The binder covered a patch of β-strands and adjoining loops on a DUF2690 domain-containing protein from Nocardia, where exposed nonpolar side chains lay among charged ones. The 94-residue minibinder met this surface mainly with its first and fourth helices and the loop after helix 1. All structures were computed, and all effects on binding were inferred from those models rather than measured.

Target: MVLILLGLAACYGIDHWRQPDELGDAMAGRDFREANCHVDPQISESTTANPRFLLEIVKSERCGTAWAKITWLGPLDQQPAQIEATIYRMAAGPDGSDARDVQKVQKMDIRAAWTPMIRSGSRGSVCAVGLVEVDGERFKSPVALCD

Starting binder: MSEEEREKKLKKARKLYKRLAGTYGDILYSDPEKLERFVDDLMESFEKEMEVEKDKEKAKKKLSKIIKKHGVPAAYREYVLKQAVDVVEIVLSL

In silico complex, binder last:
Amino acid sequence: MVLILLGLAACYGIDHWRQPDELGDAMAGRDFREANCHVDPQISESTTANPRFLLEIVKSERCGTAWAKITWLGPLDQQPAQIEATIYRMAAGPDGSDARDVQKVQKMDIRAAWTPMIRSGSRGSVCAVGLVEVDGERFKSPVALCD
Amino acid sequence: MSEEEREKKLKKARKLYKRLAGTYGDILYSDPEKLERFVDDLMESFEKEMEVEKDKEKAKKKLSKIIKKHGVPAAYREYVLKQAVDVVEIVLSL
């Protein structure tokens, strides 16, 4: 029956996208909204250890990815000249060379930013650090946030 | 307070509430009209504190209701509330 073979080809295409680690590798370096990883995001960890900003590690199980988000929590009559975040896999470290394991964001004159995605899934702990500069003063993560 | 001083405080408060709404715009709305309605409700609460009611706890409760009404996710409500109360303190010196 010819119709049976057409059904198998459709299932074959679906199987190509079901491996979470492989999808996370493919999604790494992309923006979570453009990749539609914002459908079911989960805040894995957050901190206000530096009370001037909120640092969050956000994950998408659907995409097998994680990203960091940093938000200014200081006075609203101040504007960050610089806002930065780094997300990295603990094993790779923040200076790792694999774009699937380390991503950074640096923006000017903005109050919130997020990194591109890194791969997550079953590949161990993910960590993040943040930095904000306001009026020549630097506010840094005192310790890495890890899930 | 003078009419000039009142106008300056209202203008400053609206500027700061626009900044608050913009800071969380990625999780609230891309729609400028919905963000403006959020700011309008925050401003209504601010005007009450400036002219009639100077009770920080009542102001905080009203702001919390406004924040929830406009769909701020539970995970962010404490941060948004703290910043919204800070506008009252910054502008009215409470």
């Amino acid at each position: 029956m010819v119709l049976i073979l057409l059904g198998l080809a459709a299932c074959y295409g679906i199987d190509h996208w079901r491996q979470p680690d492989e999808l996370g590798d493919a999604m790494a370096g992309r923006d979570f909204r453009e990749a539609n990883c914002h459908v079911d995001p989960q805040i894995s960890e957050s901190t206000t250890a530096n009370p001037r900003f909120l640092l969050e590690i956000v994950k998408s199980e659907r995409c097998g990815t994680a990203w960091a988000k940093i938000t200014w929590l200081g006075p609203l009559d101040q504007q960050p000249a610089q806002i930065e975040a780094t997300i990295y896999r603990m094993a790779a470290g923040p200076d790792g060379s694999d774009a699937r394991d380390v991503q950074k964001v640096q923006k000017m004159d903005i109050r919130a930013a997020w990194t591109p995605m890194i791969r997550s899934g079953s590949r161990g702990s993910v960590c993040a650090v943040g930095l904000v500069e306001v009026d020549g003063e630097r506010f840094k993560s005192p310790v890495a946030l890890c899930d | 307070m003078s009419e000039e001083e009142r106008e300056k405080k209202l203008k400053k408060a609206r500027k700061l509430y626009k900044r608050l709404a913009g800071t969380y715009g990625d999780i609230l709305y891309s729609d400028p009209e919905k963000l403006e309605r959020f700011v309008d409700d925050l401003m209504e609460s601010f005007e009450k504190e400036m002219e009639v009611e100077k009770d920080k706890e009542k102001a905080k409760k009203k702001l919390s209701k406004i924040i929830k009404k406009h769909g701020v996710p539970a995970a962010y409500r404490e941060y948004v509330l703290k910043q919204a109360v800070d506008v009252v303190e910054i502008v009215l010196s409470l």

Each round edited the working design, the best binder up to that point. Round 1 made L16→F, L20→A and Q83→V. Both leucines had rested on target L76, with L16 also reaching D77, while Q83 had touched L76 and hydrogen-bonded to the target's W72 backbone. The edits were predicted to weaken binding greatly and were dropped. No reliable binding arrangement emerged. Valine cannot form a side-chain hydrogen bond, and reshaping both leucines may have spoiled the fit around L76.

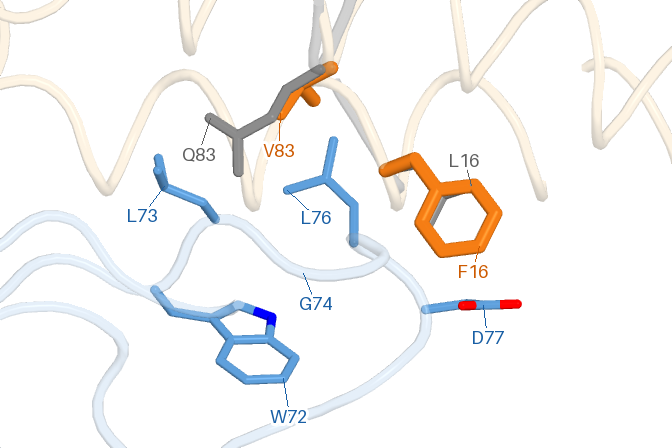
L16→F and Q83→V near target W72, L76 and D77, with old side chains gray, new ones orange and target residues blue. These views use one predicted model apiece and draw its polar contacts as dashes; some don't hold up in repeat predictions, and the text doesn't count them.

Round 2 made R19→Q and Y76→R. R19 had hydrogen-bonded to the target's L76 backbone and lain against the like-charged R111; Y76 had contacted target L54 and hydrogen-bonded to E56. The pair came out ahead in the prediction and entered the working design. Q19 kept the backbone bond without touching R111. R76 lay along target I43 and formed a salt bridge with E56, although close to the positive K69. Binder T23 left R111, but it and D26 gained backbone hydrogen bonds to target K69 and R33, respectively. Better charge matching was a plausible cause, though neither edit was tested alone.

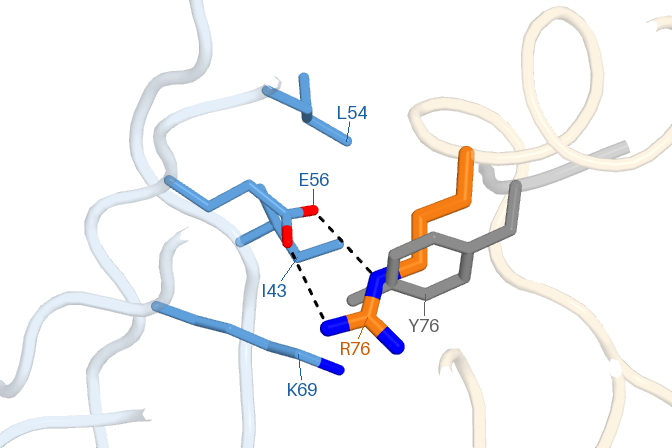
Y76→R with target I43, L54, E56 and K69.

Round 3 made D26→E and L28→I. D26 had formed a salt bridge with target K69, touched W114 and made the backbone bond to R33; L28 had no consistent partner. Predicted binding was essentially unchanged, so the working design stood. E26 kept K69 and W114, reached F32 and lost the R33 bond, while I28 likewise had no lasting contact. Either acidic side chain apparently suited the lysine.

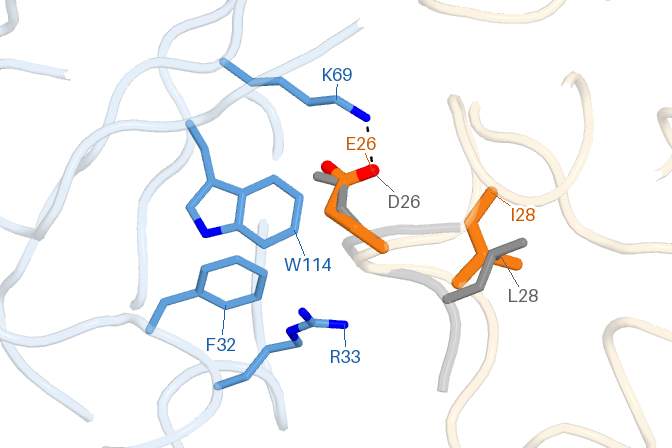
D26→E and L28→I with target F32, R33, K69 and W114.

Round 4 combined Y24→R, Y29→A and R76→E. Y24 had leaned on target T71, Y29 had grazed R33, and R76 had paired with E56. The variant came out far behind in the prediction, with no dependable placement on the target. Glutamate facing E56 would replace attraction with repulsion, and arginine at 24 may have been a poor substitute for an aromatic ring.

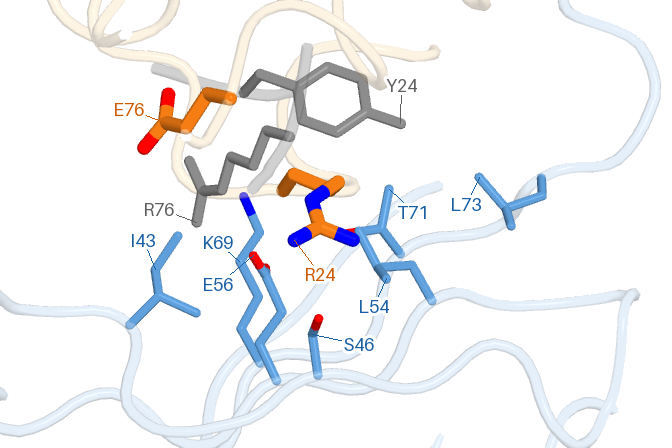
Y24→R and R76→E with target E56, K69 and T71.

In round 5, D26→L and R76→M replaced the salt-bridge partners of target K69 and E56. Together they were predicted to weaken binding sharply. The complex could not be modelled with confidence, perhaps because nonpolar side chains left both target charges without a partner.

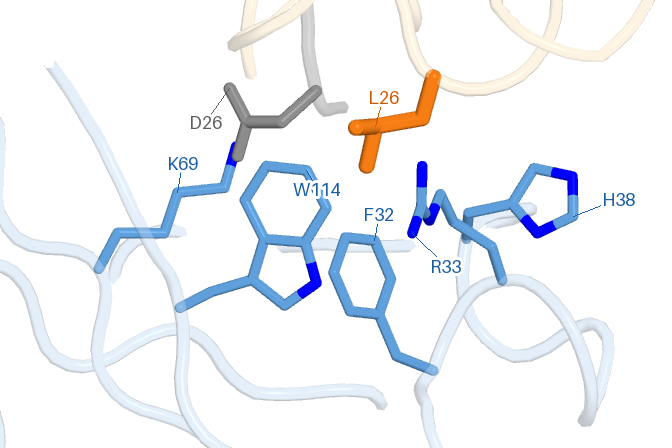
D26→L with target F32, R33, K69 and W114.

Round 6 paired L16→Q, at a contact with target L76, with R76→G, at the contact with I43 and E56. The prediction put this design far behind and left its position uncertain. Glutamine offered less nonpolar surface, while glycine removed the salt bridge and may have loosened helix 4.

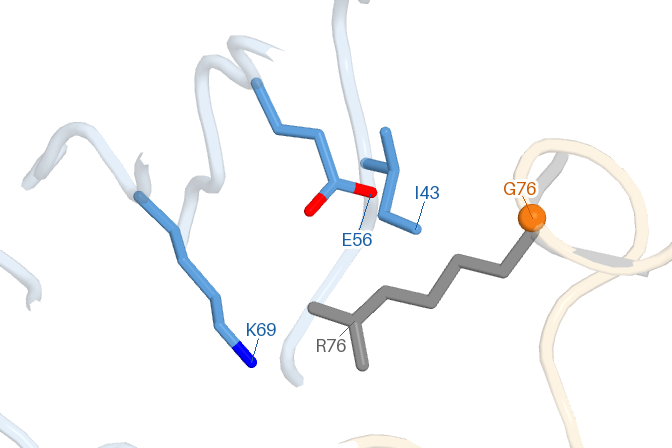
R76→G with target I43, E56 and K69.

Round 7 made P73→T and Y79→R. P73 had touched target I43, and Y79 had nestled against T48, L54 and L73. A large loss of binding was predicted, and no convincing complex formed. A charged arginine probably suited the two target leucines poorly, and losing proline may have relaxed the loop before helix 4.

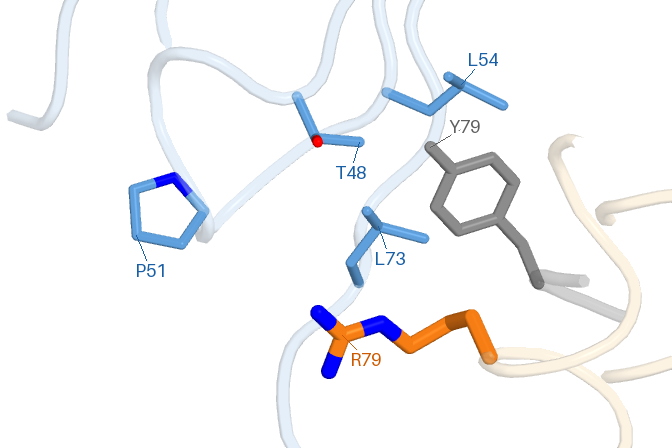
Y79→R with target T48, L54 and L73.

Round 8 made Q19→R, T23→Q and L28→A. Q19 and T23 had hydrogen bonds involving backbone atoms, with target L76 and K69 respectively, and L28 had no regular contact. This set was predicted to strengthen binding and became the working design. Q23 kept the K69 bond, reached target T71 and R111, and added a hydrogen bond to the W72 backbone. R19 kept its L76 bond and returned to R111, while A28 had no steady partner. Binder L20 regained target L76, Q83 shifted from L76 to L73, and I27 left F32. Glutamine's longer reach was a likely contributor, but was not isolated. The return of R19 suggested that its proximity to R111 was tolerable.

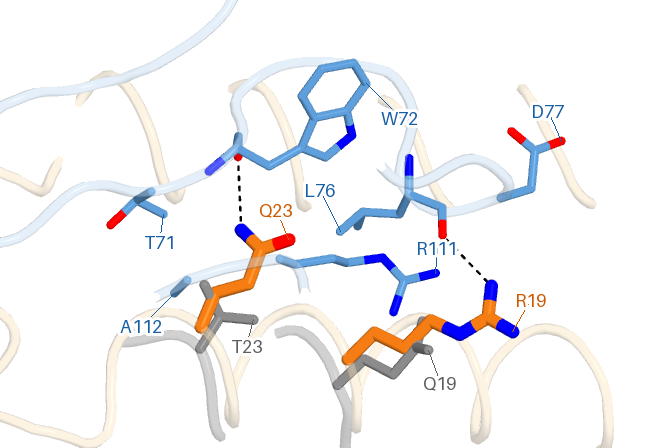
T23→Q and Q19→R with target T71, W72, L76 and R111.

Round 9 made Q23→T, R76→Y and Q83→D. Both glutamines had bonded to the target's W72 backbone, and R76 had paired with E56. The result fell far behind in the prediction, without a trustworthy binding mode. Two edits restored starting residues, giving up the contacts gained there, and the short, charged aspartate probably could not replace Q83's hydrogen bond.

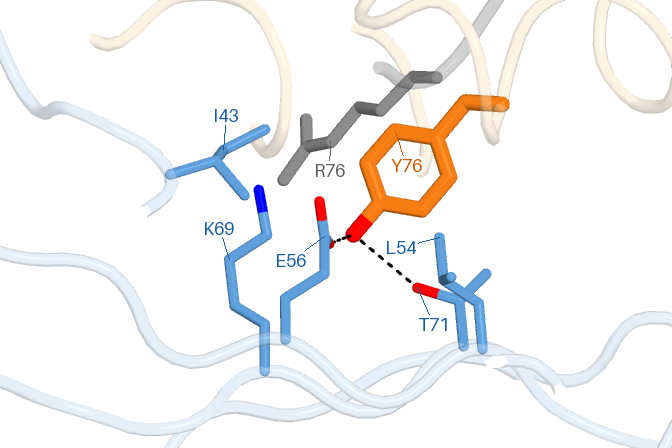
R76→Y with target I43, L54, E56 and K69.

Round 10 introduced L16→Q, R19→Y and Q83→E. L16 had covered target L76 and D77, and R19 and Q83 had bonded to the backbone at L76 and W72. Binding was predicted to weaken substantially, and the binder's placement was unresolved. Glutamate matches glutamine in size but cannot ordinarily donate a hydrogen bond, which may have mattered alongside the changes around target L76.

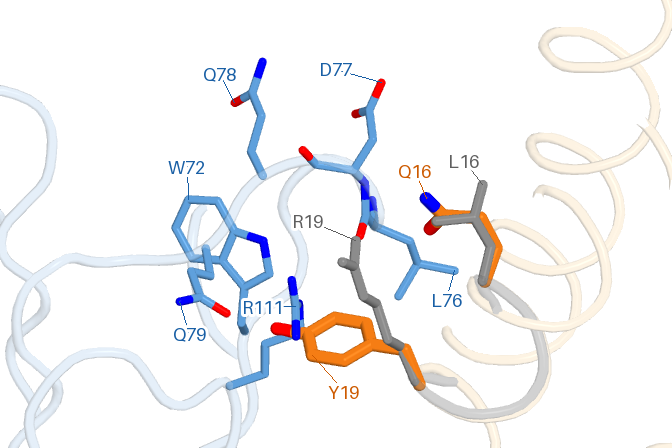
R19→Y and L16→Q with target L76, D77 and R111.

Round 11 made A75→T and I90→V, at residues touching target I43 and D77, respectively. The variant came out about level in the prediction and was not adopted. T75 only brushed target I43, S46 and E56, V90 lost steady contact, and binder Q83 left target L73. These contacts therefore seemed to contribute little.

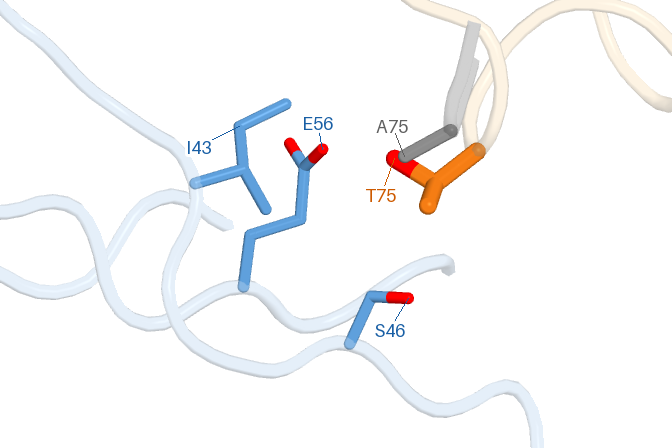
A75→T with target I43, S46 and E56.

Round 12 combined Y24→L, R76→Q and Q83→W, altering contacts with target T71, E56 and the W72 backbone, respectively. These edits were predicted to weaken binding severely. No well-defined complex resulted. Glutamine could not preserve the salt bridge, leucine lacked tyrosine's flat ring, and tryptophan may have been too bulky.

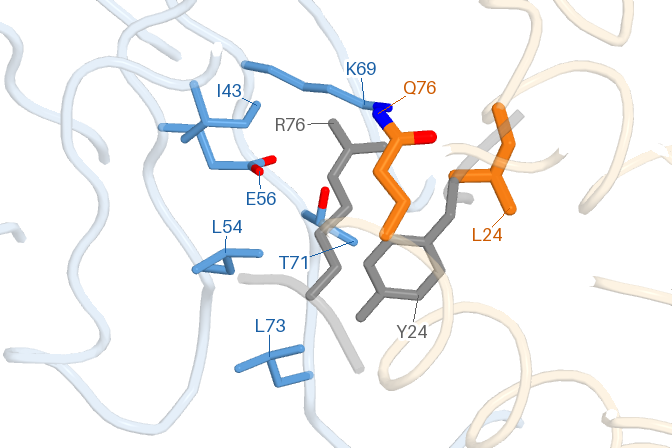
R76→Q and Y24→L with target I43, E56 and T71.

Round 13 made Q23→H, S30→D and Q83→Y. The glutamines had shared the target's W72 backbone, while S30 had only skimmed R33. The design trailed far behind in the prediction and could not be positioned reliably. Rigid rings may have been unable to reproduce the hydrogen bonds of the flexible amides; the effect of D30 was unclear.

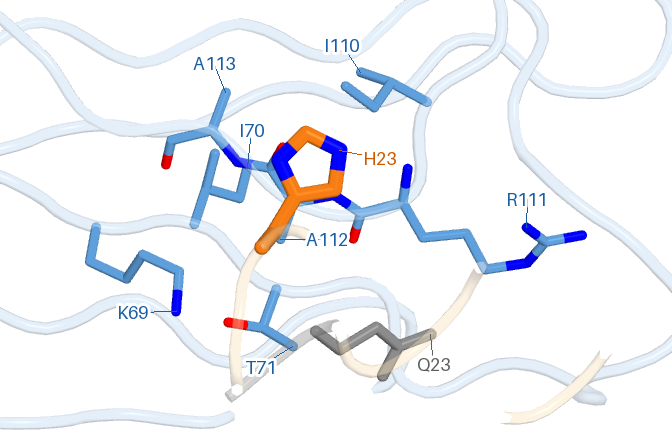
Q23→H with target K69, T71 and R111.

Round 14 made L16→I, R76→P and Q83→Y, where the old residues had met target L76 and D77, I43 and E56, and W72 and L73, respectively. Much weaker binding was predicted, with no credible arrangement of the two chains. Proline removed the charge facing E56 and could have distorted helix 4, while tyrosine again replaced the amide at 83.

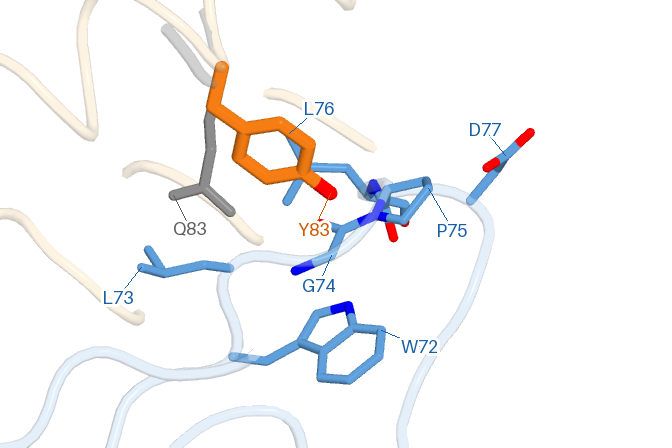
Q83→Y with target W72, L73 and L76.

Round 15 made L16→T, D26→A and P73→I. L16 had lain against target L76 and D77, D26 had paired with K69, and P73 had met I43. The variant came out far behind in the prediction, its docking uncertain. Loss of the salt bridge, less nonpolar cover for L76 and a more flexible loop were all possible causes.

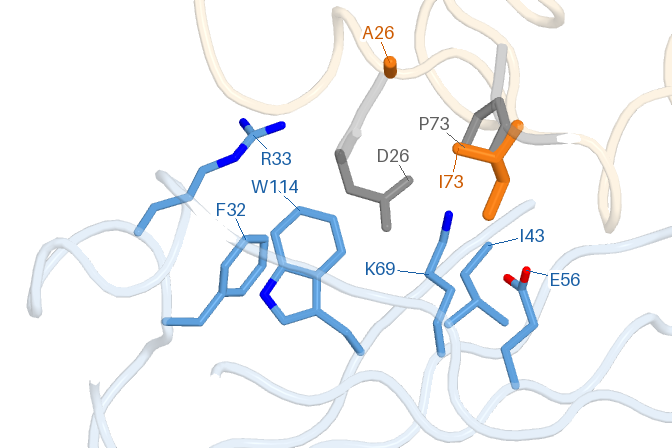
D26→A and P73→I with target I43, K69 and W114.

The best design was that of round 8, which differed from the start by T23→Q, L28→A and Y76→R. It came out far ahead of the starting binder in the prediction, with a confidently modelled interface.

Final binder: MSEEEREKKLKKARKLYKRLAGQYGDIAYSDPEKLERFVDDLMESFEKEMEVEKDKEKAKKKLSKIIKKHGVPAARREYVLKQAVDVVEIVLSL

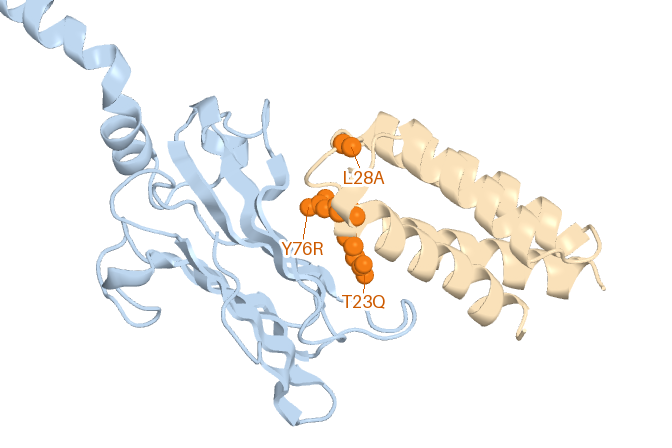
The final complex, with the target pale blue, the binder pale orange and side chains differing from the start as orange spheres.

The predictions favored complementary charges at two binder positions: arginine at 76 facing target E56, and aspartate or glutamate at 26 facing K69. They favored glutamines at 23 and 83 to hydrogen-bond with the target's W72 backbone, and arginine or glutamine at 19 for the L76 backbone. Nonpolar contact came from binder L16 and L20 on target L76, Y24 on T71, Y79 on L54 and L73, and I27 and P73 on I43. Positions 28, 75 and 90 tolerated the modest changes tried.

The predictions argued against removing the charge at 26, removing or reversing it at 76, placing rings or acids at 83, and disturbing the leucines and tyrosines at the interface. Because every round combined edits, these preferences were inferred from groups of changes rather than established for single residues.